The target is a bacterial four-helix bundle protein, or possibly one domain of it, and the binder is a nanobody of 121 residues.

Target sequence: MCTLAEPSTLQKKAEIFLEKDVYPLLKNFPQSEKFSLSQEIKQSCFKLIRASVMANNLKVVKKRVEWLEEADAEKTLLLVLFGVARTQKYITQKKLL

Starting nanobody: QVQLQESGGGLEQPGGSLRLSCATSGVTGPIKVLGWYRQAPGKQRELVATFYNGDLIVYADFVEGRFTISRDNAKNTVYLQMNGLRPEDTAVYYCHAIIYNSATGRYRKYWGQGTQVTVSS

Computed backbone of the complex, before any changes:
């Protein structure tokens, strides 16, 4: 088994988070949120994954750091979005990240 | 560039009150998140209260109605009114923002320097 580019730990964690935590939680969101809060959460997850892929694949250290900073911002935004969801009582879960 | 400057921390007795302020400057794009985190010794930094997308407010469960976040857009300042202070509220309180950079199309996270809040009996 040889992979030419292993996913980074950040990339793998973000992909698993989307698959195992985010999609199941979004099933419980009302349809009125489909193009608002639910979409915002999915898009932030996609941006986190994209930033992780870029940081993993770029060779220039300065550029990798810039993408990791974006990933950190998206992770923080996701935590706030789950706070909104909890305030609206769409979820009752403790911390997810 | 973007600067967040906290003030208003100090020493209080249990049941007392404090008002924290965070002045923002250098902001050239839309603010997505603006609010407060705290970090007690030996603990991870945790959300206290924040504005999301201008109008929505999120409070941590431990706030239990004791703290109120507010803002004055004319002064570019966000406030945290802290009432019913408890010893477990002792921490460094940080102003925090996530701001859109239109030149790069990306969000970026910013922190203030922190202000100490100490509650002792």
């Amino acid at each position: 088994m040889c992979t030419l580019a292993e996913p980074s730990t950040l990339q793998k964690k973000a992909e698993i988070f989307l698959e195992k935590d985010v999609y199941p939680l979004l099933k419980n969101f009302p349809q009125s949120e489909k193009f608002s809060l639910s979409q915002e959460i999915k898009q932030s997850c996609f941006k986190l994954i994209r930033a992780s892929v870029m940081a993993n694949n770029l060779k220039v250290v300065k550029k990798r750091v810039e993408w990791l900073e974006e990933a950190d911002a998206e992770k923080t935004l996701l935590l706030v979005l789950f706070g909104v969801a909890r305030t609206q009582k769409y979820i009752t879960q403790k911390k997810l990240l | 560039q973007v600067q967040l400057q906290e003030s208003g921390g100090g020493l209080e007795q249990p049941g007392g009150s404090l008002r924290l302020s965070c002045a923002t400057s250098g902001v050239t794009g839309p603010i997505k998140v603006l609010g407060w985190y705290r970090q007690a010794p030996g603990k991870q930094r945790e959300l206290v209260a924040t504005f999301y997308n201008g109008d929505l407010i999120v409070y941590a469960d431990f706030v239990e109605g004791r703290f109120t976040i507010s803002r004055d857009n004319a002064k570019n300042t966000v406030y945290l009114q802290m009432n019913g202070l408890r010893p477990e509220d002792t921490a460094v309180y940080y102003c925090h923002a996530i701001i859109y950079n239109s030149a790069t199309g990306r969000y970026r996270k910013y922190w203030g320097q922190g202000t100490q809040v100490t509650v002792s009996s």

The site lies on the target's helices. It includes a largely nonpolar stretch (A73, T76, L77, V80, L81, G83 and V84) and charged residues such as E40, K47, E69, E70, D72 and E74. Numbering runs sequentially along each chain, with no antibody scheme. All structures and binding effects here are computed, not measured, and may be mistaken.

## Positions 52, 107 and 109

What happens with Y to E at position 52, Y to F at 107 and K to I at 109? The binder's Y52 lies against target L77, V80, L81 and V84, while Y107 only grazes the site. K109 forms a salt bridge with D72, hydrogen-bonds to T76 and touches A73.

Predicted binding is weaker, with no reliable pose. Charge on a nonpolar patch and lost polar bonds are both plausible costs.

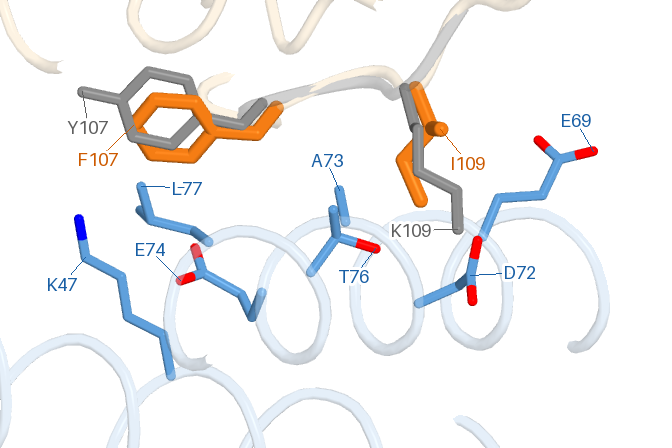
K to I at 109 and Y to F at 107, overlaid on the earlier pose near target D72, A73 and T76, with old side chains gray, new ones orange and target residues blue. Here and below, any dashes link polar atoms that lie close in one sampled model; only those that persist from model to model count as bonds in the text.

## Arginine at 58

How does V to R at position 58 fare? This CDR2 valine rests on the target's G83 and V84.

The variant is predicted to bind more weakly, and its placement is uncertain. A long, charged side chain probably suits this nonpolar spot poorly.

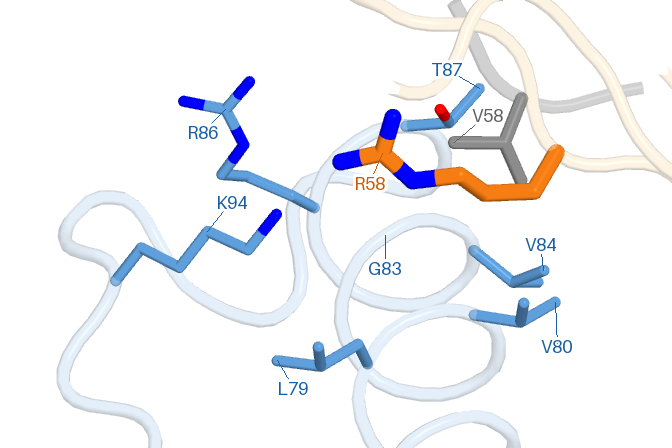
V to R at 58, near target V80, G83 and V84.

## Arginine at 32

What does K to R at position 32 do? In CDR1, K32 pairs with the target's E40 and leans on L77.

Predicted binding weakens, leaving no trustworthy pose. The charge is unchanged, so arginine's broader tip may be the difficulty.

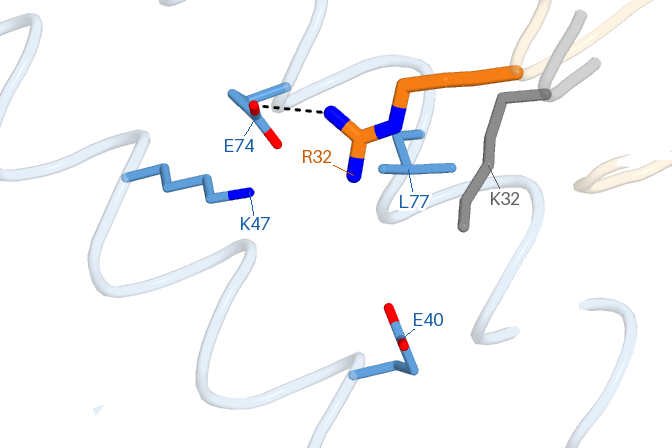
K to R at 32, near target E40 and L77.

## Tyrosine at 32

And K to Y at position 32? This replaces the same lysine, which touches target E40 and L77, with an aromatic ring.

The modelled binding is weaker, and the pose is unresolved. Tyrosine cannot form the salt bridge, and its ring may fit less easily than a slender chain.

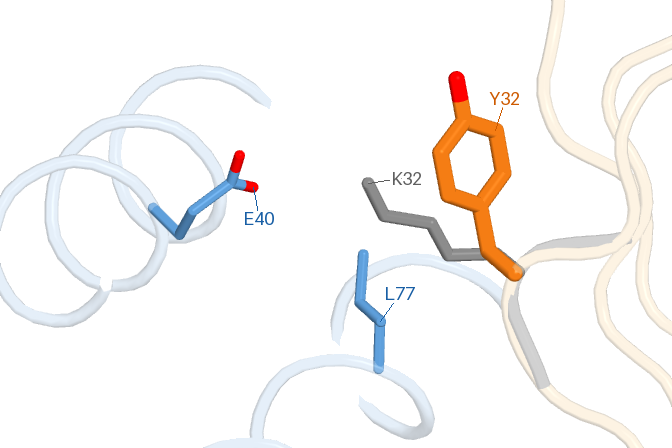
K to Y at 32, overlaid on the earlier pose by target E40 and L77.

## Positions 56, 58 and 106

What follows from L to V at position 56, V to M at 58 and R to D at 106? The binder's L56 brushes target V84, V58 sits on G83 and V84, and R106 lies against W67 while pairing with E70.

Together they weaken predicted binding, and no dependable pose emerges. Aspartate could repel E70, though its share of the loss is unknown.

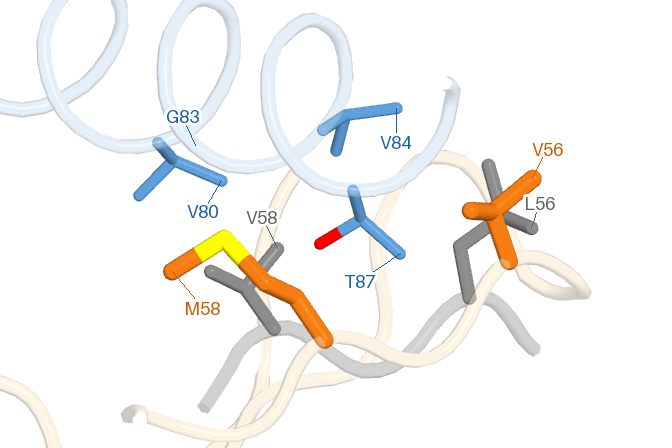
V to M at 58 and L to V at 56, near target G83 and V84.

## Asparagine at 109

What comes of K to N at position 109? The CDR3 lysine has a salt bridge to target D72, a hydrogen bond to T76, and contact with A73.

Predicted binding is much stronger. N109 hydrogen-bonds to D72, including its backbone, and to T76, while still touching A73. A short amide seems to match these nearby polar groups better than a long, flexible lysine. This becomes the best design so far.

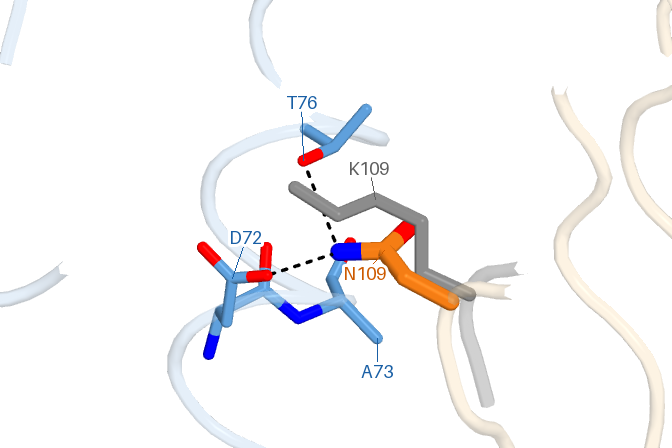
K to N at 109, with target D72, A73 and T76.

## Positions 58, 98 and 106

How does that design respond to V to F at position 58, I to F at 98 and R to H at 106? The binder's V58 meets target G83 and V84, I98 meets T76 and L77, and R106 touches W67 and pairs with E70.

Predicted binding falls sharply, and the complex cannot be modelled with confidence. The phenylalanines may crowd the interface, or the salt bridge may be missed.

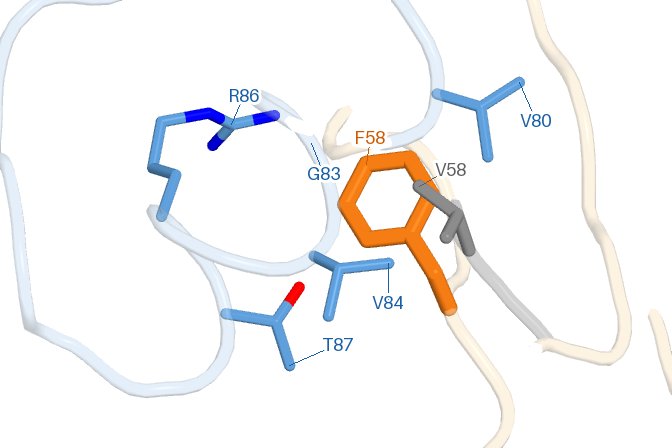
V to F at 58, near target V80, G83 and V84.

## Positions 52, 104 and 109

What about Y to L at position 52, T to R at 104 and N to L at 109? The binder's Y52 covers target L77, V80 and L81, T104 has no lasting contact, and N109 bonds to D72 and T76.

The result is far weaker predicted binding, with no reliable placement. Leucine cannot make asparagine's side-chain hydrogen bonds, but the other replacements may also contribute.

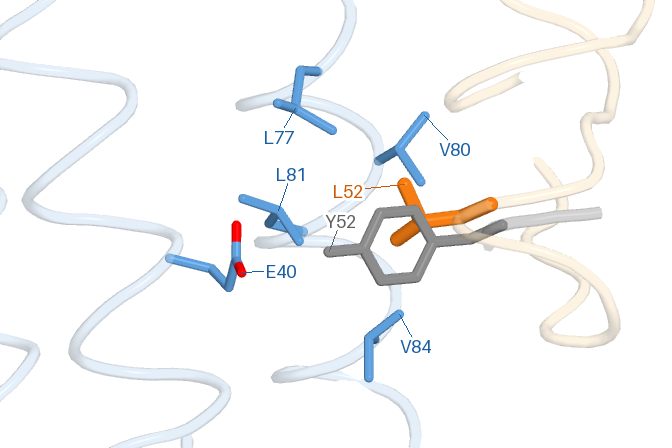
Y to L at 52, near target L77, V80 and L81.

## Positions 58, 96 and 109

Where do V to L at position 58, H to G at 96 and N to E at 109 lead? The binder's V58 contacts target G83 and V84, H96 touches T76, and N109 bonds to D72 and T76.

This variant is expected to bind much more weakly, and its pose is in doubt. Glutamate beside D72 is one suspect among the three.

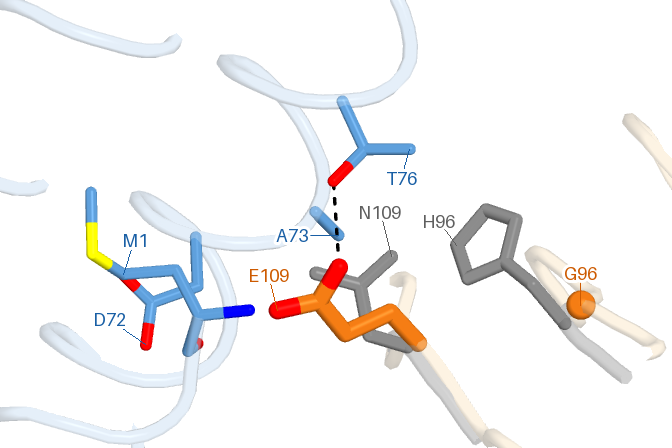
N to E at 109 and H to G at 96, near target D72, A73 and T76.

## Tyrosine at 96

Does H to Y at position 96 matter? The histidine rests against target T76.

It weakens predicted binding. Y96 still touches T76, and the binder's Y37 gains a hydrogen bond to that residue's backbone. However, N109 loses its bonds to T76 and the D72 backbone, suggesting that the larger ring disturbs a more valuable neighbor.

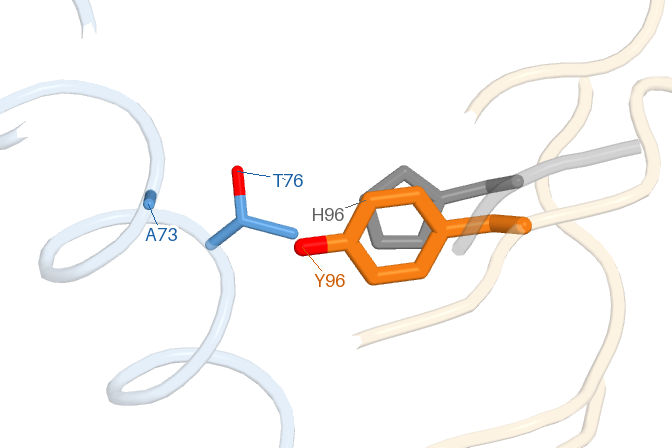
H to Y at 96, with target A73 and T76.

## Phenylalanine at 107

What does Y to F at position 107 do alone? The tyrosine only skims target E70 and A73.

Predicted binding is essentially unchanged. F107 still brushes A73, so the hydroxyl apparently adds little. The best design so far keeps its tyrosine.

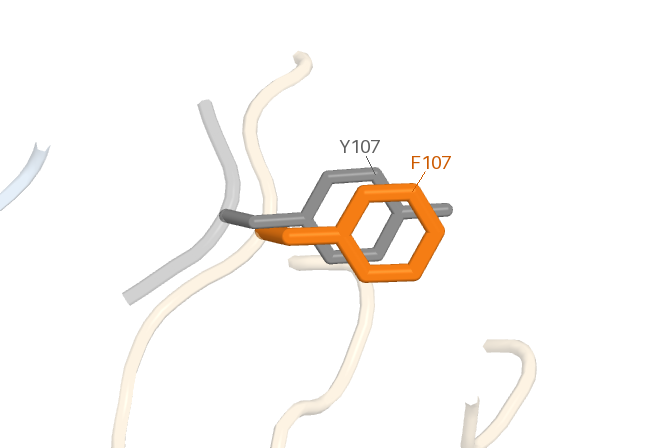
Y to F at 107, with no target residue close enough to draw.

## Histidine at 32

How does K to H at position 32 compare? In the current model, the lysine's steady contact is with target L77.

Binding is predicted to be weaker. H32 also touches L77, so the contacts do not explain the loss. Arginine, tyrosine and histidine all have flat, broad ends, hinting that this position prefers lysine's narrow shape.

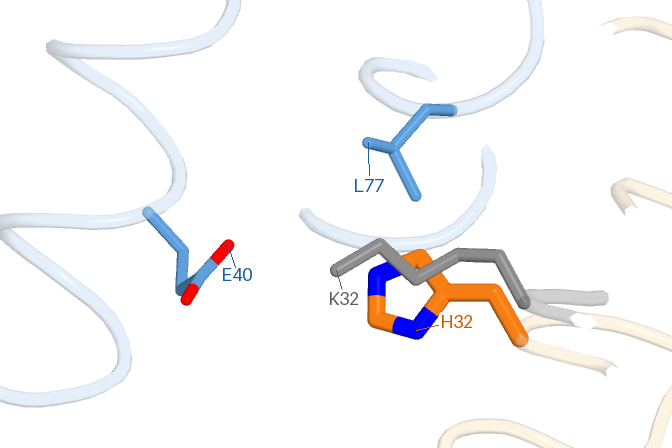
K to H at 32, near target E40 and L77.

## Phenylalanine at 108

What is the effect of R to F at position 108? In the best design so far, R108 forms a salt bridge with target E69.

Weaker predicted binding follows. F108 makes only glancing contact with A73, probably too little to make up for the lost charge pair.

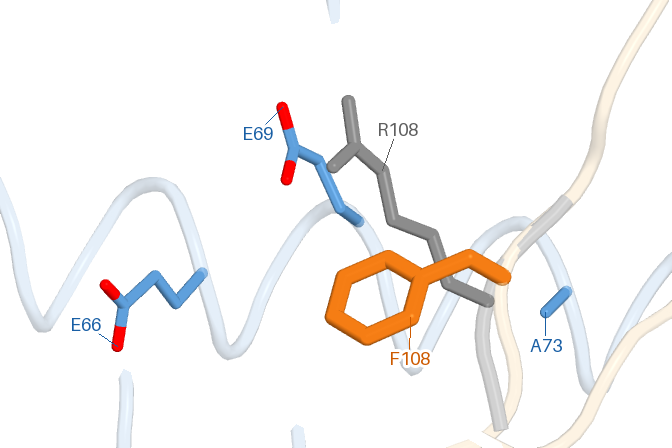
R to F at 108, near target E66, E69 and A73.

## Arginine at 107

What happens with Y to R at position 107? The tyrosine sits at the fringe of target E70 and A73.

Predicted binding strengthens. R107 forms a salt bridge with E74, and the binder's R106 gains one with E66, while H96 loses contact with T76. The new pairings seem to outweigh R107's closeness to the target's positive K47. This is now the best design so far.

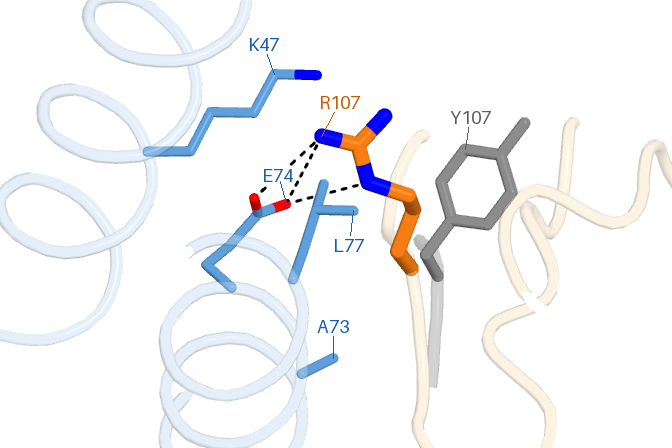
Y to R at 107, with target K47, A73, E74 and L77.

## Glutamate at 98

How does I to E at position 98 turn out? The isoleucine nestles against target T76 and L77.

The drop in predicted binding is large, and no convincing pose remains. Glutamate would likely lose nonpolar contact and bury a charge without a partner.

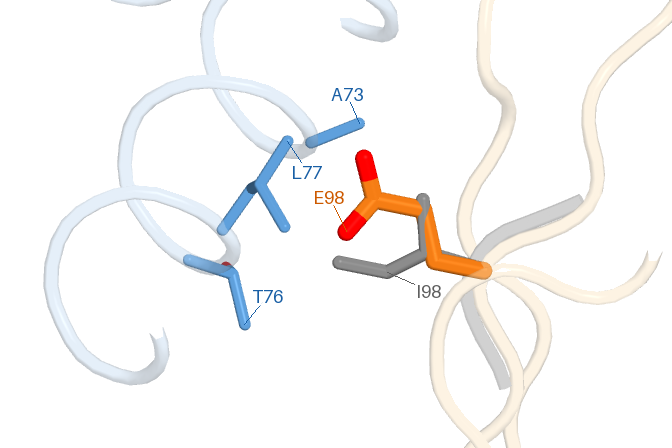
I to E at 98, overlaid on the earlier pose near target A73, T76 and L77.

## Valine at 50

What does T to V at position 50 change? This CDR2 threonine touches target V80.

Predicted binding stays about level. The similarly shaped valine keeps the V80 contact, suggesting that shape counts for more than the hydroxyl. Threonine stays in the design.

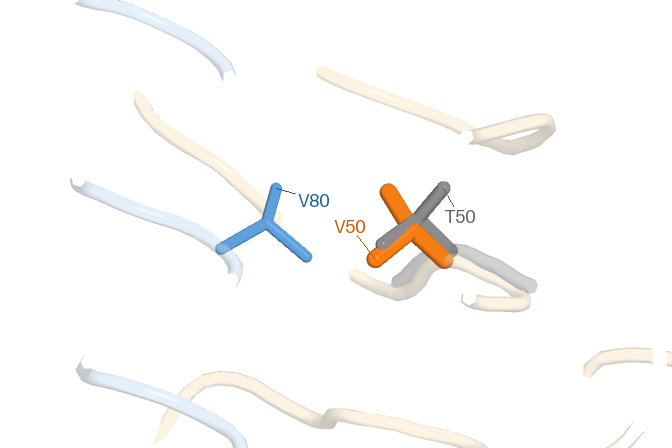
T to V at 50, beside target V80.

## Glycine at 58

What about V to G at position 58? The valine lies on target G83 and V84.

Predicted binding becomes far weaker. G58 has no stable contact, and the binder's Y52 also loses touch with V84. Alongside the arginine result, this suggests a need for a compact nonpolar side chain.

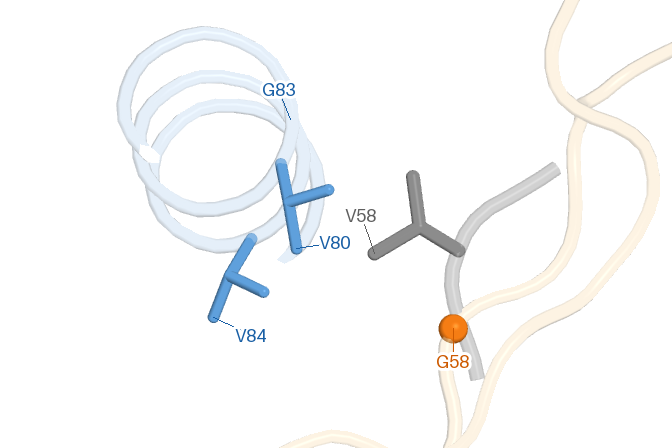
V to G at 58, near target V80, G83 and V84.

## Positions 33, 56 and 100

What comes of V to L at position 33, L to I at 56 and Y to T at 100? The binder's V33 touches target V80, while L56 and Y100 have no persistent contact in this model.

The combination gives stronger predicted binding and is carried forward. L33 reaches both L77 and V80, I56 grazes V84, and T100 makes no regular contact. Elsewhere on the binder, I98 gains A73 and R107 gains L77, while Y52 loses V80 and V84 and R106 loses its E66 salt bridge. Fuller coverage of L77 may help, but no single replacement can be credited.

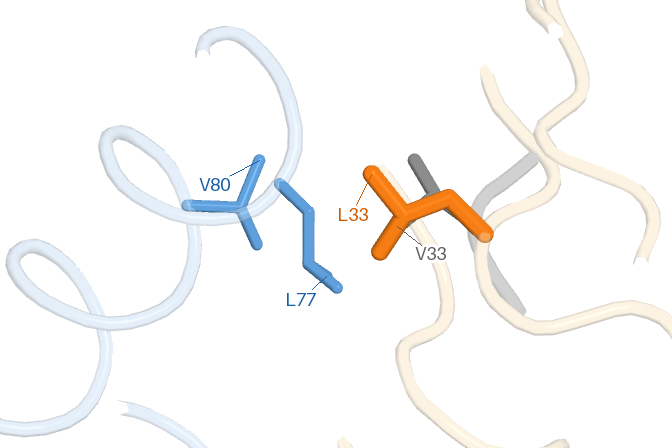
V to L at 33, with target L77 and V80.

## What the target asks of a binder

That variant is the best overall, with a confidently modelled interface and much stronger predicted binding than the start. It carries L33, I56, T100, R107 and N109.

Final nanobody: QVQLQESGGGLEQPGGSLRLSCATSGVTGPIKLLGWYRQAPGKQRELVATFYNGDIIVYADFVEGRFTISRDNAKNTVYLQMNGLRPEDTAVYYCHAIITNSATGRRRNYWGQGTQVTVSS

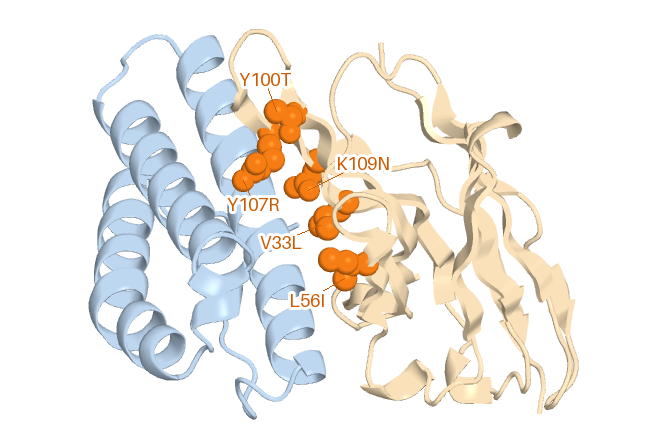
The final complex, with the target pale blue, the binder pale orange and side chains that differ from the start as orange spheres.

The predictions favor a nonpolar center over the target's L77 and V80, supplied by the binder's L33, Y52, V58 and I98. Position 50 accepts either threonine or valine. The target's D72 is best served by the short amide of N109, the largest single gain.

Around that center, the predictions favor positive side chains facing the target's glutamates: K32 with E40, R107 with E74 and R108 with E69. The binder's R106 lies against W67 and E70, though it is never replaced alone.

They disfavor arginine or glycine at binder position 58, glutamate at 98, phenylalanine at 108, broad-ended side chains at 32, and tyrosine at 96, where extra bulk appears to disturb the hydrogen bonds of N109.